Biochemist: The target is formate dehydrogenase from Bacillaceae, possibly just one domain of it: MNPLQKRFSLIRGKFFERAIDCVTPELASIQPVGFNNTIHWHLGHTLFVTEKFLLDHPRAGNLPDNYVNFFAQGTSPADWTDAVPSYSVLIQQFKEQLDRLLAIPEERLNEKLEKPFKGFTTYSEMVNLALFHETYHMGQIHAMLRVINAAQK

The starting minibinder is: MTEEIVSEPASNEEDAFFFLMYLSGTRKQVKKLRKNGYKDIARDTYKLVLRGMIYILTGDDSASDEVLDKIMKED

Computed backbone of the complex, before any changes:
């Protein structure tokens, strides 16, 4: 495996998947005390942001166009419509996205972005940003599940 | 003036910036967890995030508990 594949295999394919292993759709819809959102949102947000950072350039990504309305920064379940994808759909999309990430060729890492993002100019910089972003949200999900379980007898 | 500035791929300065930005968000959540009486969850969450971020920076996913505890104590 190349360095990109190794990083996503560990962070998303092992750590993140372990964090969501025992999460059910019912648990994913609970907003725990001390958190601003739900596990359902955090999974969708991670999926959406990684797609935009790594898979939406130079080609359009695979996610439905309306996901920006549900999962972009600043959104929450309070404003969701019946069009929101289920937690189970997001789990499937998350696994399928990993397959697409693992298929990115190693030579992509040194390519320049078509448009700089916040002063960052290479695809490799976007990969690291996406990995730190996923690690942060994995931590939120882990803590949320633990708090939910502790609040339930 | 069209001189191409050669930037090193994945420079240590950019990685440190991403690390500190997302670590700051994790530390805010850890403080809330402690305040709400979830001290063990806060510690375990912080260790999990630190392991992942250290792996991204170094390729090593096995940072010792002693190293992690020292980093967390100074925060």
């Amino acid at each position: 495996m190349n360095p990109l594949q190794k990083r996503f295999s560990l962070i998303r394919g092992k750590f993140f998947e372990r964090a969501i292993d025992c999460v059910t759709p019912e648990l994913a819809s609970i907003q725990p005390v001390g958190f601003n959102n739900t596990i359902h949102w955090h999974l969708g947000h991670t999926l959406f942001v990684t797609e935009k950072f790594l898979l939406d350039h130079p080609r359009a990504g695979n996610l439905p166009d309306n996901y920006v309305n549900f999962f972009a920064q600043g959104t929450s379940p309070a404003d969701w419509t019946d069009a929101v994808p289920s937690y189970s759909v997001l789990i499937q999309q998350f696994k399928e996205q990993l397959d697409r990430l693992l298929a990115i060729p190693e030579e992509r890492l040194n390519e320049k972005l078509e448009k700089p993002f916040k002063g960052f100019t290479t695809y490799s910089e976007m990969v690291n940003l996406a990995l730190f972003h996923e690690t942060y949200h994995m931590g939120q999900i882990h803590a949320m599940l633990r708090v939910i379980n502790a609040a339930q007898k | 003036m069209t001189e191409e500035i050669v930037s090193e791929p994945a420079s240590n300065e950019e990685d440190a910036f991403f690390f500190l930005m997302y670590l700051s968000g994790t530390r805010k959540q850890v403080k809330k967890l402690r305040k709400n009486g979830y001290k063990d969850i806060a510690r375990d969450t912080y260790k999990l995030v630190l392991r992942g971020m250290i792996y991204i920076l170094t390729g090593d996913d096995s940072a010792s508990d002693e190293v992690l505890d020292k980093i967390m104590k100074e925060d």

Structural biologist: All structures and binding effects here are computed, and none has been tested by experiment.

Biochemist: The first round swaps T45I, M53Q and Y55M in the binder's second helix. On the target, Thr45 hydrogen-bonds to His142, Met53 rests on Phe132 and Thr135, and Tyr55 lies along Arg7, Leu10 and Ile11, bonding to Lys6's backbone. Would the swaps make a poorer binder?

Structural biologist: No, it is predicted to be about as good, so the starting design stays. Ile45 and Met55 give up those hydrogen bonds, and Gln53 keeps only Phe132. A new salt bridge from binder Asp61 to target Lys14 may compensate.

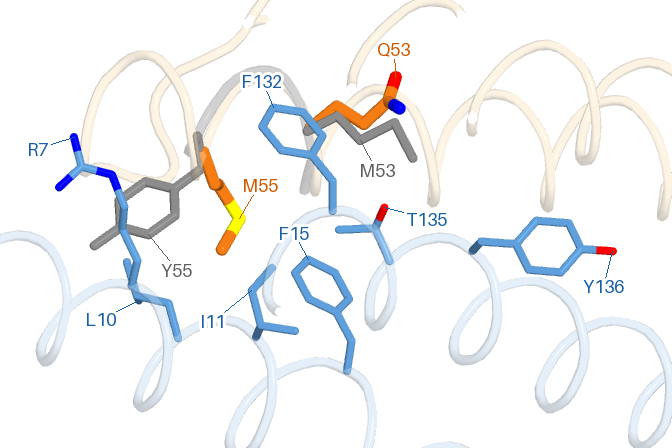
Y55M and M53Q near target Leu10, Phe15 and Phe132, with old side chains gray, new ones orange and target residues blue. Throughout, dashed lines are the polar contacts of just the one model drawn; a bond that most other predictions lack is treated as absent in the text.

Biochemist: Binder Phe18, in the first helix, contacts target Phe120, Leu129 and Phe132, while Asp61, in the third, touches Leu10. What do F18H and D61T do to the complex's strength?

Structural biologist: Nothing notable in the model. His18 loses Phe132, but its ring still covers Phe120 and Leu129, perhaps sufficiently. Thr61 keeps Leu10.

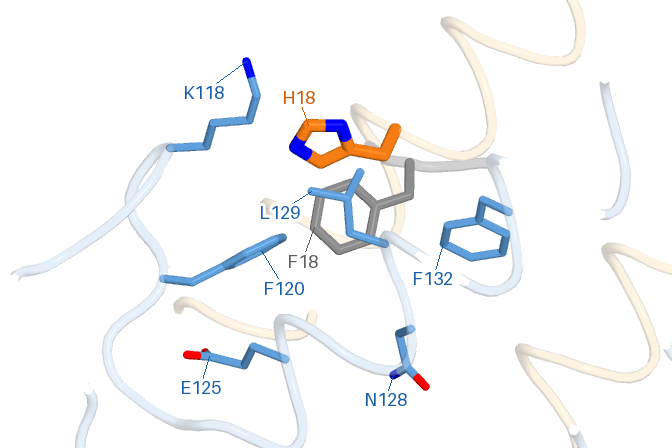
F18H beside target Phe120, Leu129 and Phe132.

Biochemist: Binder Gln29, in the first helix, touches target Phe35 and Gln140 and hydrogen-bonds to Gly34's backbone. Leu68 has no lasting target contact. Does binding get worse or better with Q29T and L68A?

Structural biologist: Better, the prediction says, and this becomes the best design so far. Thr29 keeps the packing but hydrogen-bonds to Gln140 instead. The shorter side chain may fit with less loss of freedom, though Ala68, also away from the target, could contribute indirectly.

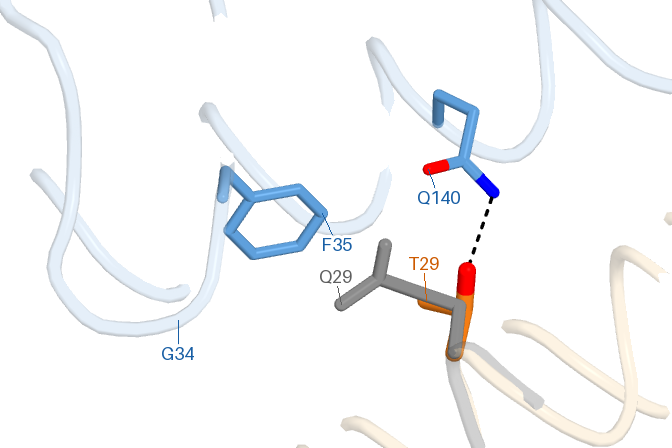
Q29T with target Gly34, Phe35 and Gln140.

Biochemist: Suppose we add M53L and T58W. Binder Met53 now lies on target Phe132, Thr135 and Tyr136, and Thr58 grazes Arg7. Would binding suffer?

Structural biologist: No, it is expected to hold about level, and neither swap is kept. Leu53 loses Tyr136 but remains a hydrophobic partner for Phe132 and Thr135. Trp58, for all its bulk, still only grazes Arg7.

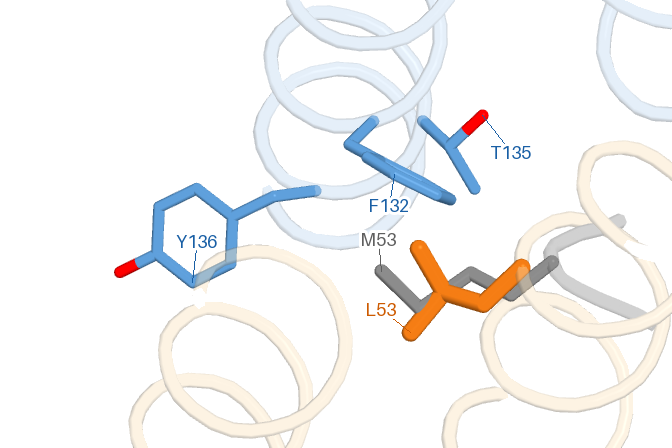
M53L against target Phe132, Thr135 and Tyr136.

Biochemist: What do G25D, M53K and I56V do to the complex? Binder Gly25 scarcely reaches target Tyr136, Met53 sits as before, and Ile56 contacts Ile11, Leu131 and Phe132, its backbone bonding to Arg7.

Structural biologist: Nothing notable is predicted. Val56 preserves those contacts, Asp25 settles on Tyr136, and Lys53 retains only Phe132. Binder Asp15 also loses its hydrogen bond to target Asn128, so gains and losses may cancel.

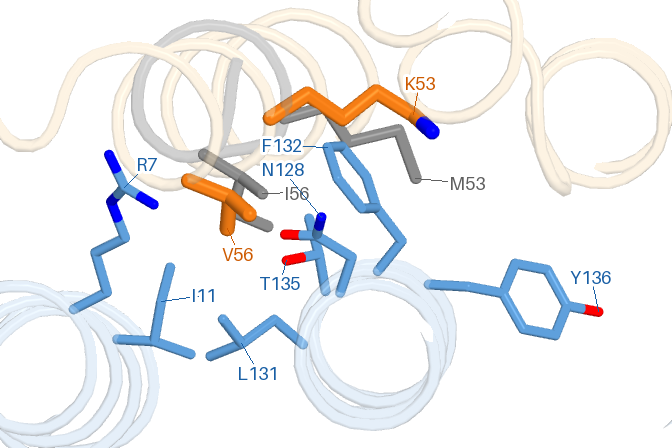
I56V and M53K near target Ile11, Leu131 and Phe132.

Biochemist: Next come F18L, F19H and L33R, all in the first helix. Binder Phe18 and Phe19 both meet target Phe132, and Leu33 leans on Phe35. Is binding worse or better?

Structural biologist: Far worse, by prediction, so the swaps are dropped. The model cannot place this variant reliably, leaving no new contacts to read. Putting polar histidine and charged arginine against target phenylalanines may be costly, but no swap can be singled out.

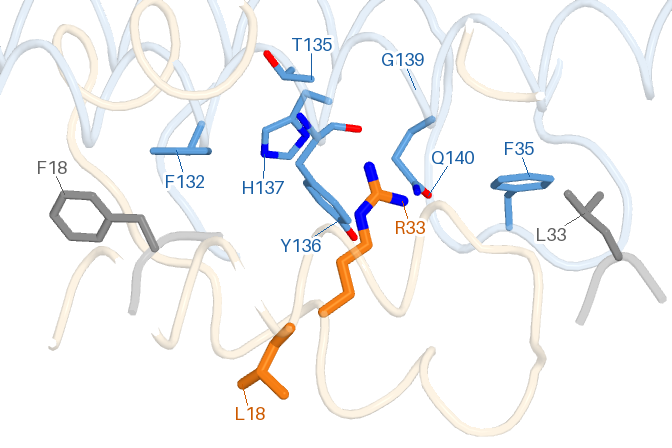
F18L and L33R laid onto the earlier design's pose, with target Phe35, Phe132 and Tyr136.

Biochemist: Suppose E14K, G25K and M53F are present. Binder Glu14, in the first helix, touches target Phe120 near the like-charged Glu125. Gly25 skims Tyr136, and Met53 covers Phe132, Thr135 and Tyr136. Is this a poorer binder?

Structural biologist: No, a better one in the model, and it becomes the best design so far. Lys14 forms a salt bridge with Glu125 and a hydrogen bond to Gly119's backbone. Lys25 rests on Tyr136, and Phe53 keeps methionine's partners. Turning repulsion into attraction is a plausible explanation, although the swaps share the credit.

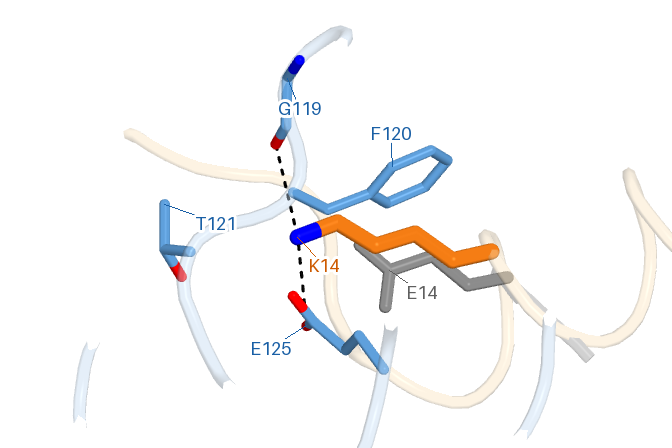
E14K with target Gly119, Phe120 and Glu125.

Biochemist: Binder Tyr22, in the first helix, sits against target Phe132, His133 and Tyr136, while Ala63 has no regular target partner. What do Y22F and A63I do?

Structural biologist: Little to the predicted strength, so neither is kept. Phe22 holds those neighbors and adds Leu129, suggesting the hydroxyl is dispensable. Ile63 stays off the interface.

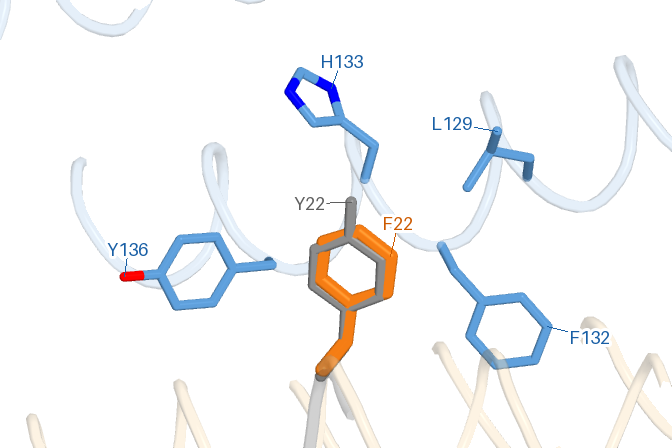
Y22F among target Leu129, Phe132, His133 and Tyr136.

Biochemist: Binder Phe18 now touches target Phe120, Asn128, Leu129 and Phe132, and Asp65 makes no persistent contact. Are F18L and D65E worse or better for binding?

Structural biologist: Most likely neither, the model says. Leu18 reaches the same residues, and Glu65 stays clear. Position 18 apparently needs no ring, which shifts suspicion for the earlier large drop toward F19H or L33R.

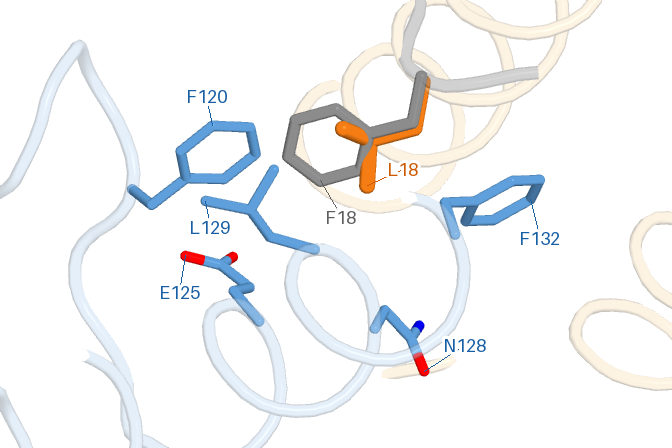
F18L beside target Phe120, Asn128, Leu129 and Phe132.

Biochemist: Suppose F18L and Y22F come together, replacing binder rings that both touch target Phe132. Would binding be poorer?

Structural biologist: No, the computed result is much the same. Both positions keep their partners and Phe22 again adds Leu129, so the hydrophobic patch seems to stay covered.

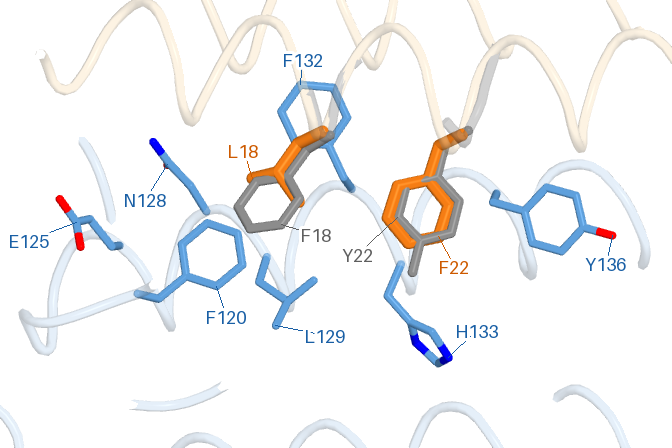
F18L and Y22F around target Phe120, Leu129, Phe132 and Tyr136.

Biochemist: Binder Lys14 pairs with target Glu125, Leu33 touches Phe35, and Asp44, in the second helix, forms a salt bridge with Arg146. What do K14P, L33K and D44R do to the complex?

Structural biologist: They are predicted to weaken it greatly, with no trustworthy binding position, and are discarded. Proline cannot pair with Glu125 and may disturb the helix, Arg44 would face a like charge, and Lys33 again puts charge by Phe35. Any of these could be responsible.

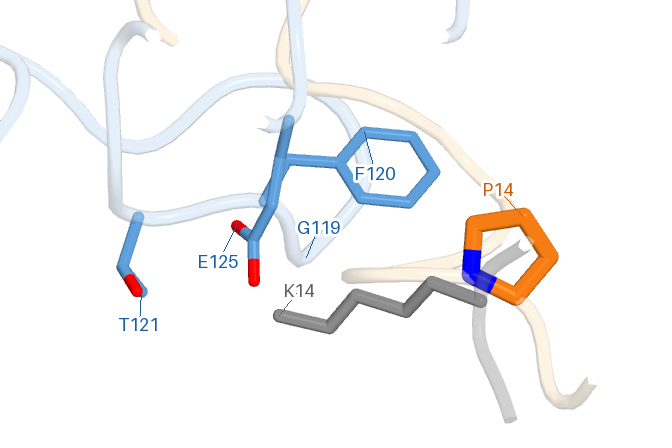
K14P laid onto the earlier design's pose, with target Gly119, Phe120 and Glu125.

Biochemist: Is binding worse or better with Y22F and K32L? Binder Tyr22 sits in its aromatic cluster, and Lys32 hydrogen-bonds to the backbone of target Gly34.

Structural biologist: Probably neither, going by the model. Phe22 adds Leu129 as before. Leu32 exchanges the hydrogen bond for packing against Gly34 and Phe35, apparently an even trade.

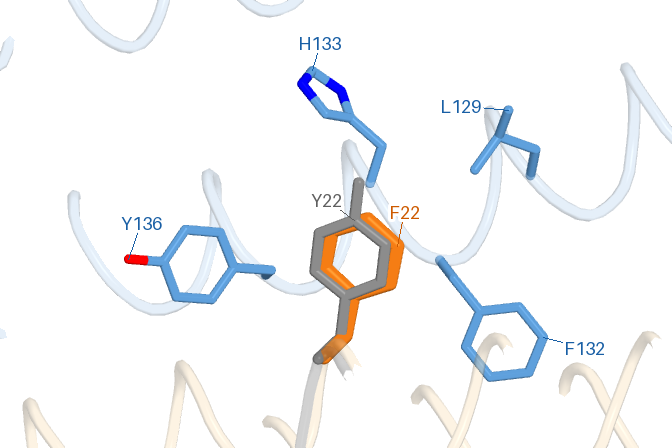
Y22F with target Leu129, Phe132, His133 and Tyr136.

Biochemist: Suppose we have E8M and Y38R, both in binder loops. Glu8 has no stable target contact, and Tyr38 rests on Val147. Would that be a poorer binder?

Structural biologist: No, about as good by prediction. Met8 finds no partner, and Arg38 only brushes target Val147, Ala150 and Ala151. The tyrosine's contact at this edge seems to contribute little.

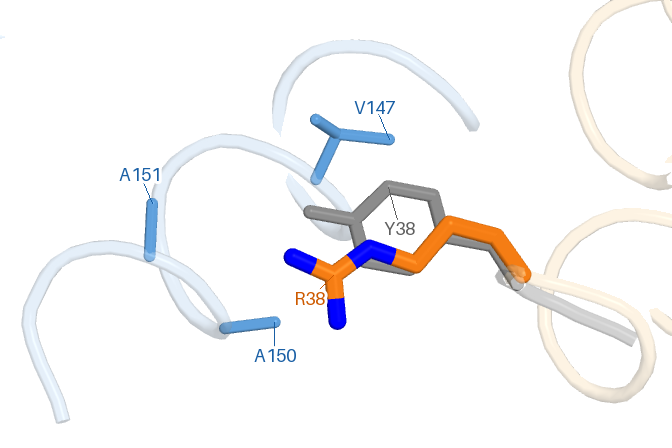
Y38R near target Val147, Ala150 and Ala151.

Biochemist: What do E8K and L48F do? Binder Glu8 is off the interface, while Leu48, in the second helix, touches target Phe15, Phe16 and His142.

Structural biologist: Nothing notable to modeled binding. Lys8 stays clear. Phe48 loses Phe16 but spreads onto target Arg18, Ala19, Met138 and Gly139. Binder Asp44's bridge to Arg146 disappears, possibly offsetting the broader packing.

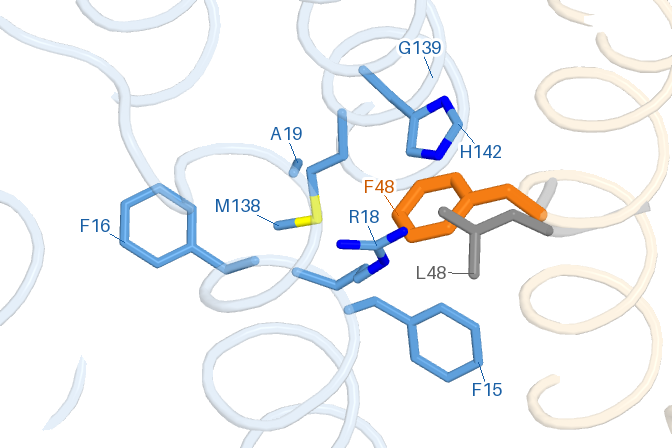
L48F among target Phe15, Met138, Gly139 and His142.

Biochemist: Binder Lys25 touches target Tyr136, Tyr55 spans Arg7, Leu10, Ile11 and Phe15, and Glu8 is free. Do E8A, K25Q and Y55L make binding worse or better?

Structural biologist: Neither, as far as the prediction goes. Ala8 meets Phe120, Gln25 keeps Tyr136, and Leu55 covers Leu10, Ile11 and Phe15, its backbone bonding to Arg7. Position 25 seems not to need a charge, nor 55 a ring.

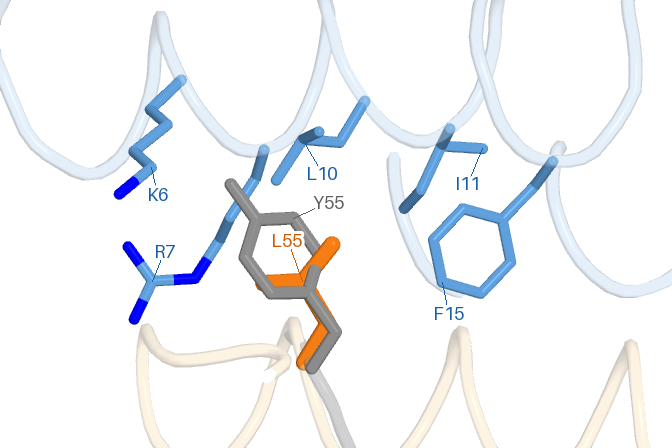
Y55L along target Arg7, Leu10, Ile11 and Phe15.

Biochemist: Suppose E8N and N36M are present. Binder Glu8 lacks a partner, and Asn36, ending the first helix, hardly reaches target Val33 and Gly34. Would binding decline?

Structural biologist: No, it is expected to stay similar. Asn8 makes no lasting contact. Met36 settles against Val33 and Gly34, but this loop may be too peripheral to reward it.

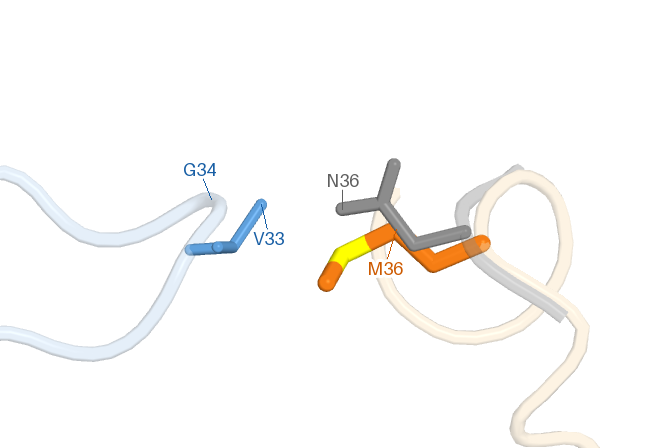
N36M beside target Val33 and Gly34.

Biochemist: Binder Lys14 bonds to target Glu125 and Gly119, and Ile41, in the second helix, touches Ala143, Arg146 and Val147. What do K14R and I41V do to the complex?

Structural biologist: Nothing notable is computed. Arg14 keeps the salt bridge without the Gly119 bond, suggesting that charge matters more. Val41 loses Val147 at no evident cost.

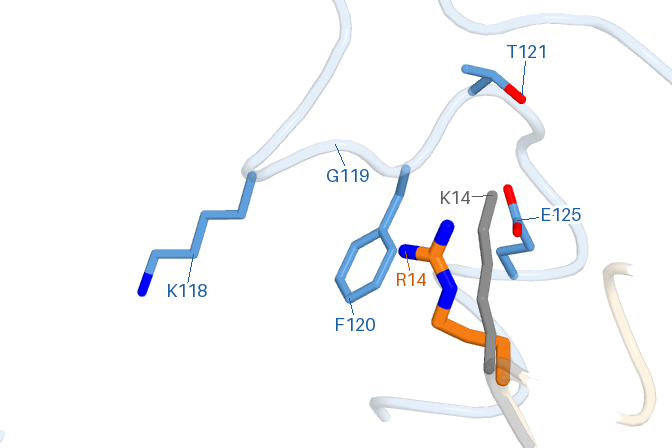
K14R with target Gly119, Phe120 and Glu125.

Biochemist: Binder Arg51 lies on target Phe15, close to the target's like-charged Lys14, and loop residue Gly59 just skims Arg7. Is binding worse or better with R51Y and G59D?

Structural biologist: Most likely neither, in the model. Tyr51 keeps Phe15 without the repulsion, and Asp59 forms a salt bridge with Arg7. Both look helpful, but binder Tyr55 loses Ile11 and Phe15, which may cancel the benefit.

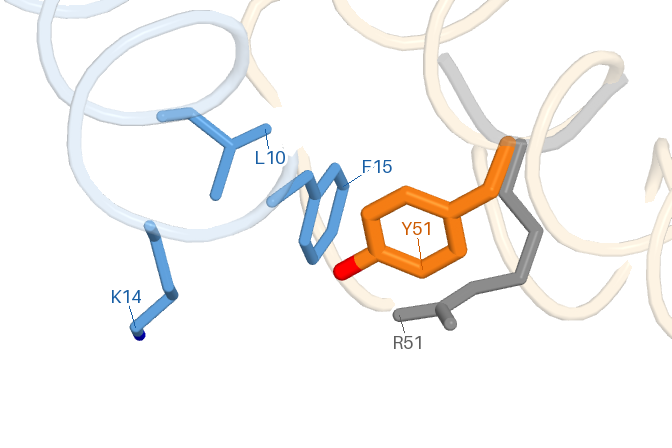
R51Y near target Leu10, Lys14 and Phe15.

Biochemist: Suppose K25H and I41A are present. Binder Lys25 rests on target Tyr136, and Ile41 on Ala143, Arg146 and Val147. Would this be a poorer binder?

Structural biologist: No, it is predicted to be about equal, and the swaps are not kept. His25 holds Tyr136, while Ala41 retains only Arg146, so bulk at 41 appears optional.

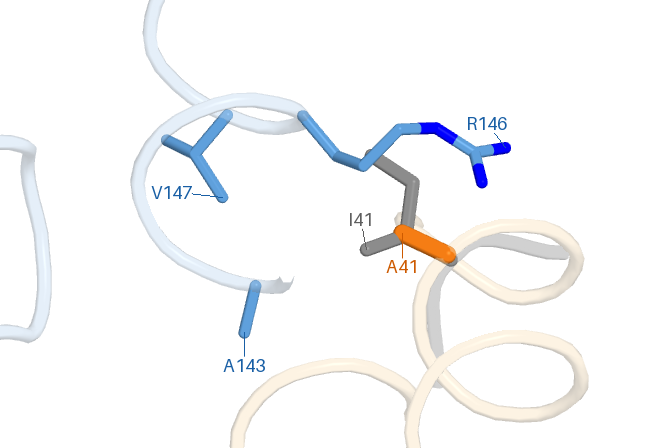
I41A facing target Ala143, Arg146 and Val147.

Biochemist: Which design comes out best overall?

Structural biologist: The one carrying E14K, G25K, Q29T, M53F and L68A, with a confidently modeled interface and better predicted binding than the start: MTEEIVSEPASNEKDAFFFLMYLSKTRKTVKKLRKNGYKDIARDTYKLVLRGFIYILTGDDSASDEVADKIMKED

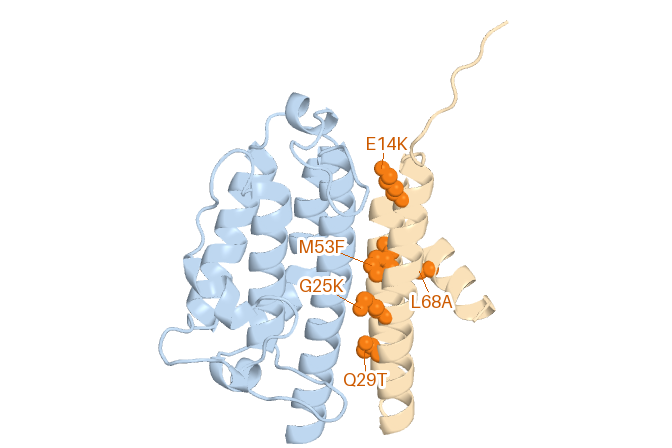
The final complex, with the target pale blue, the binder pale orange and side chains that differ from the start as orange spheres.

Biochemist: What does this target want from a binder?

Structural biologist: The predictions favor a hydrophobic face around target Phe132, supplied by binder positions 18, 19, 22, 53, 56 and 57, with 48 and 55 covering the area around target Phe15. Exact shapes are negotiable: leucine serves at 18 or 55, and phenylalanine at 22 or 48. Around that face, they favor lysine or arginine at 14 opposite target Glu125, threonine at 29 for Gln140, and a side chain at 25 that reaches Tyr136, though these gains come in combinations. Extra bulk at edge positions such as 36 and 58 brings no predicted gain.

They also favor keeping binder Phe19, Leu33 against target Phe35, and Asp44 opposite Arg146. Positive charge at 33 is the chief thing to avoid, since both large predicted losses include it. Histidine at 19, proline at 14 and arginine at 44 are suspect too, although none of these swaps appears alone.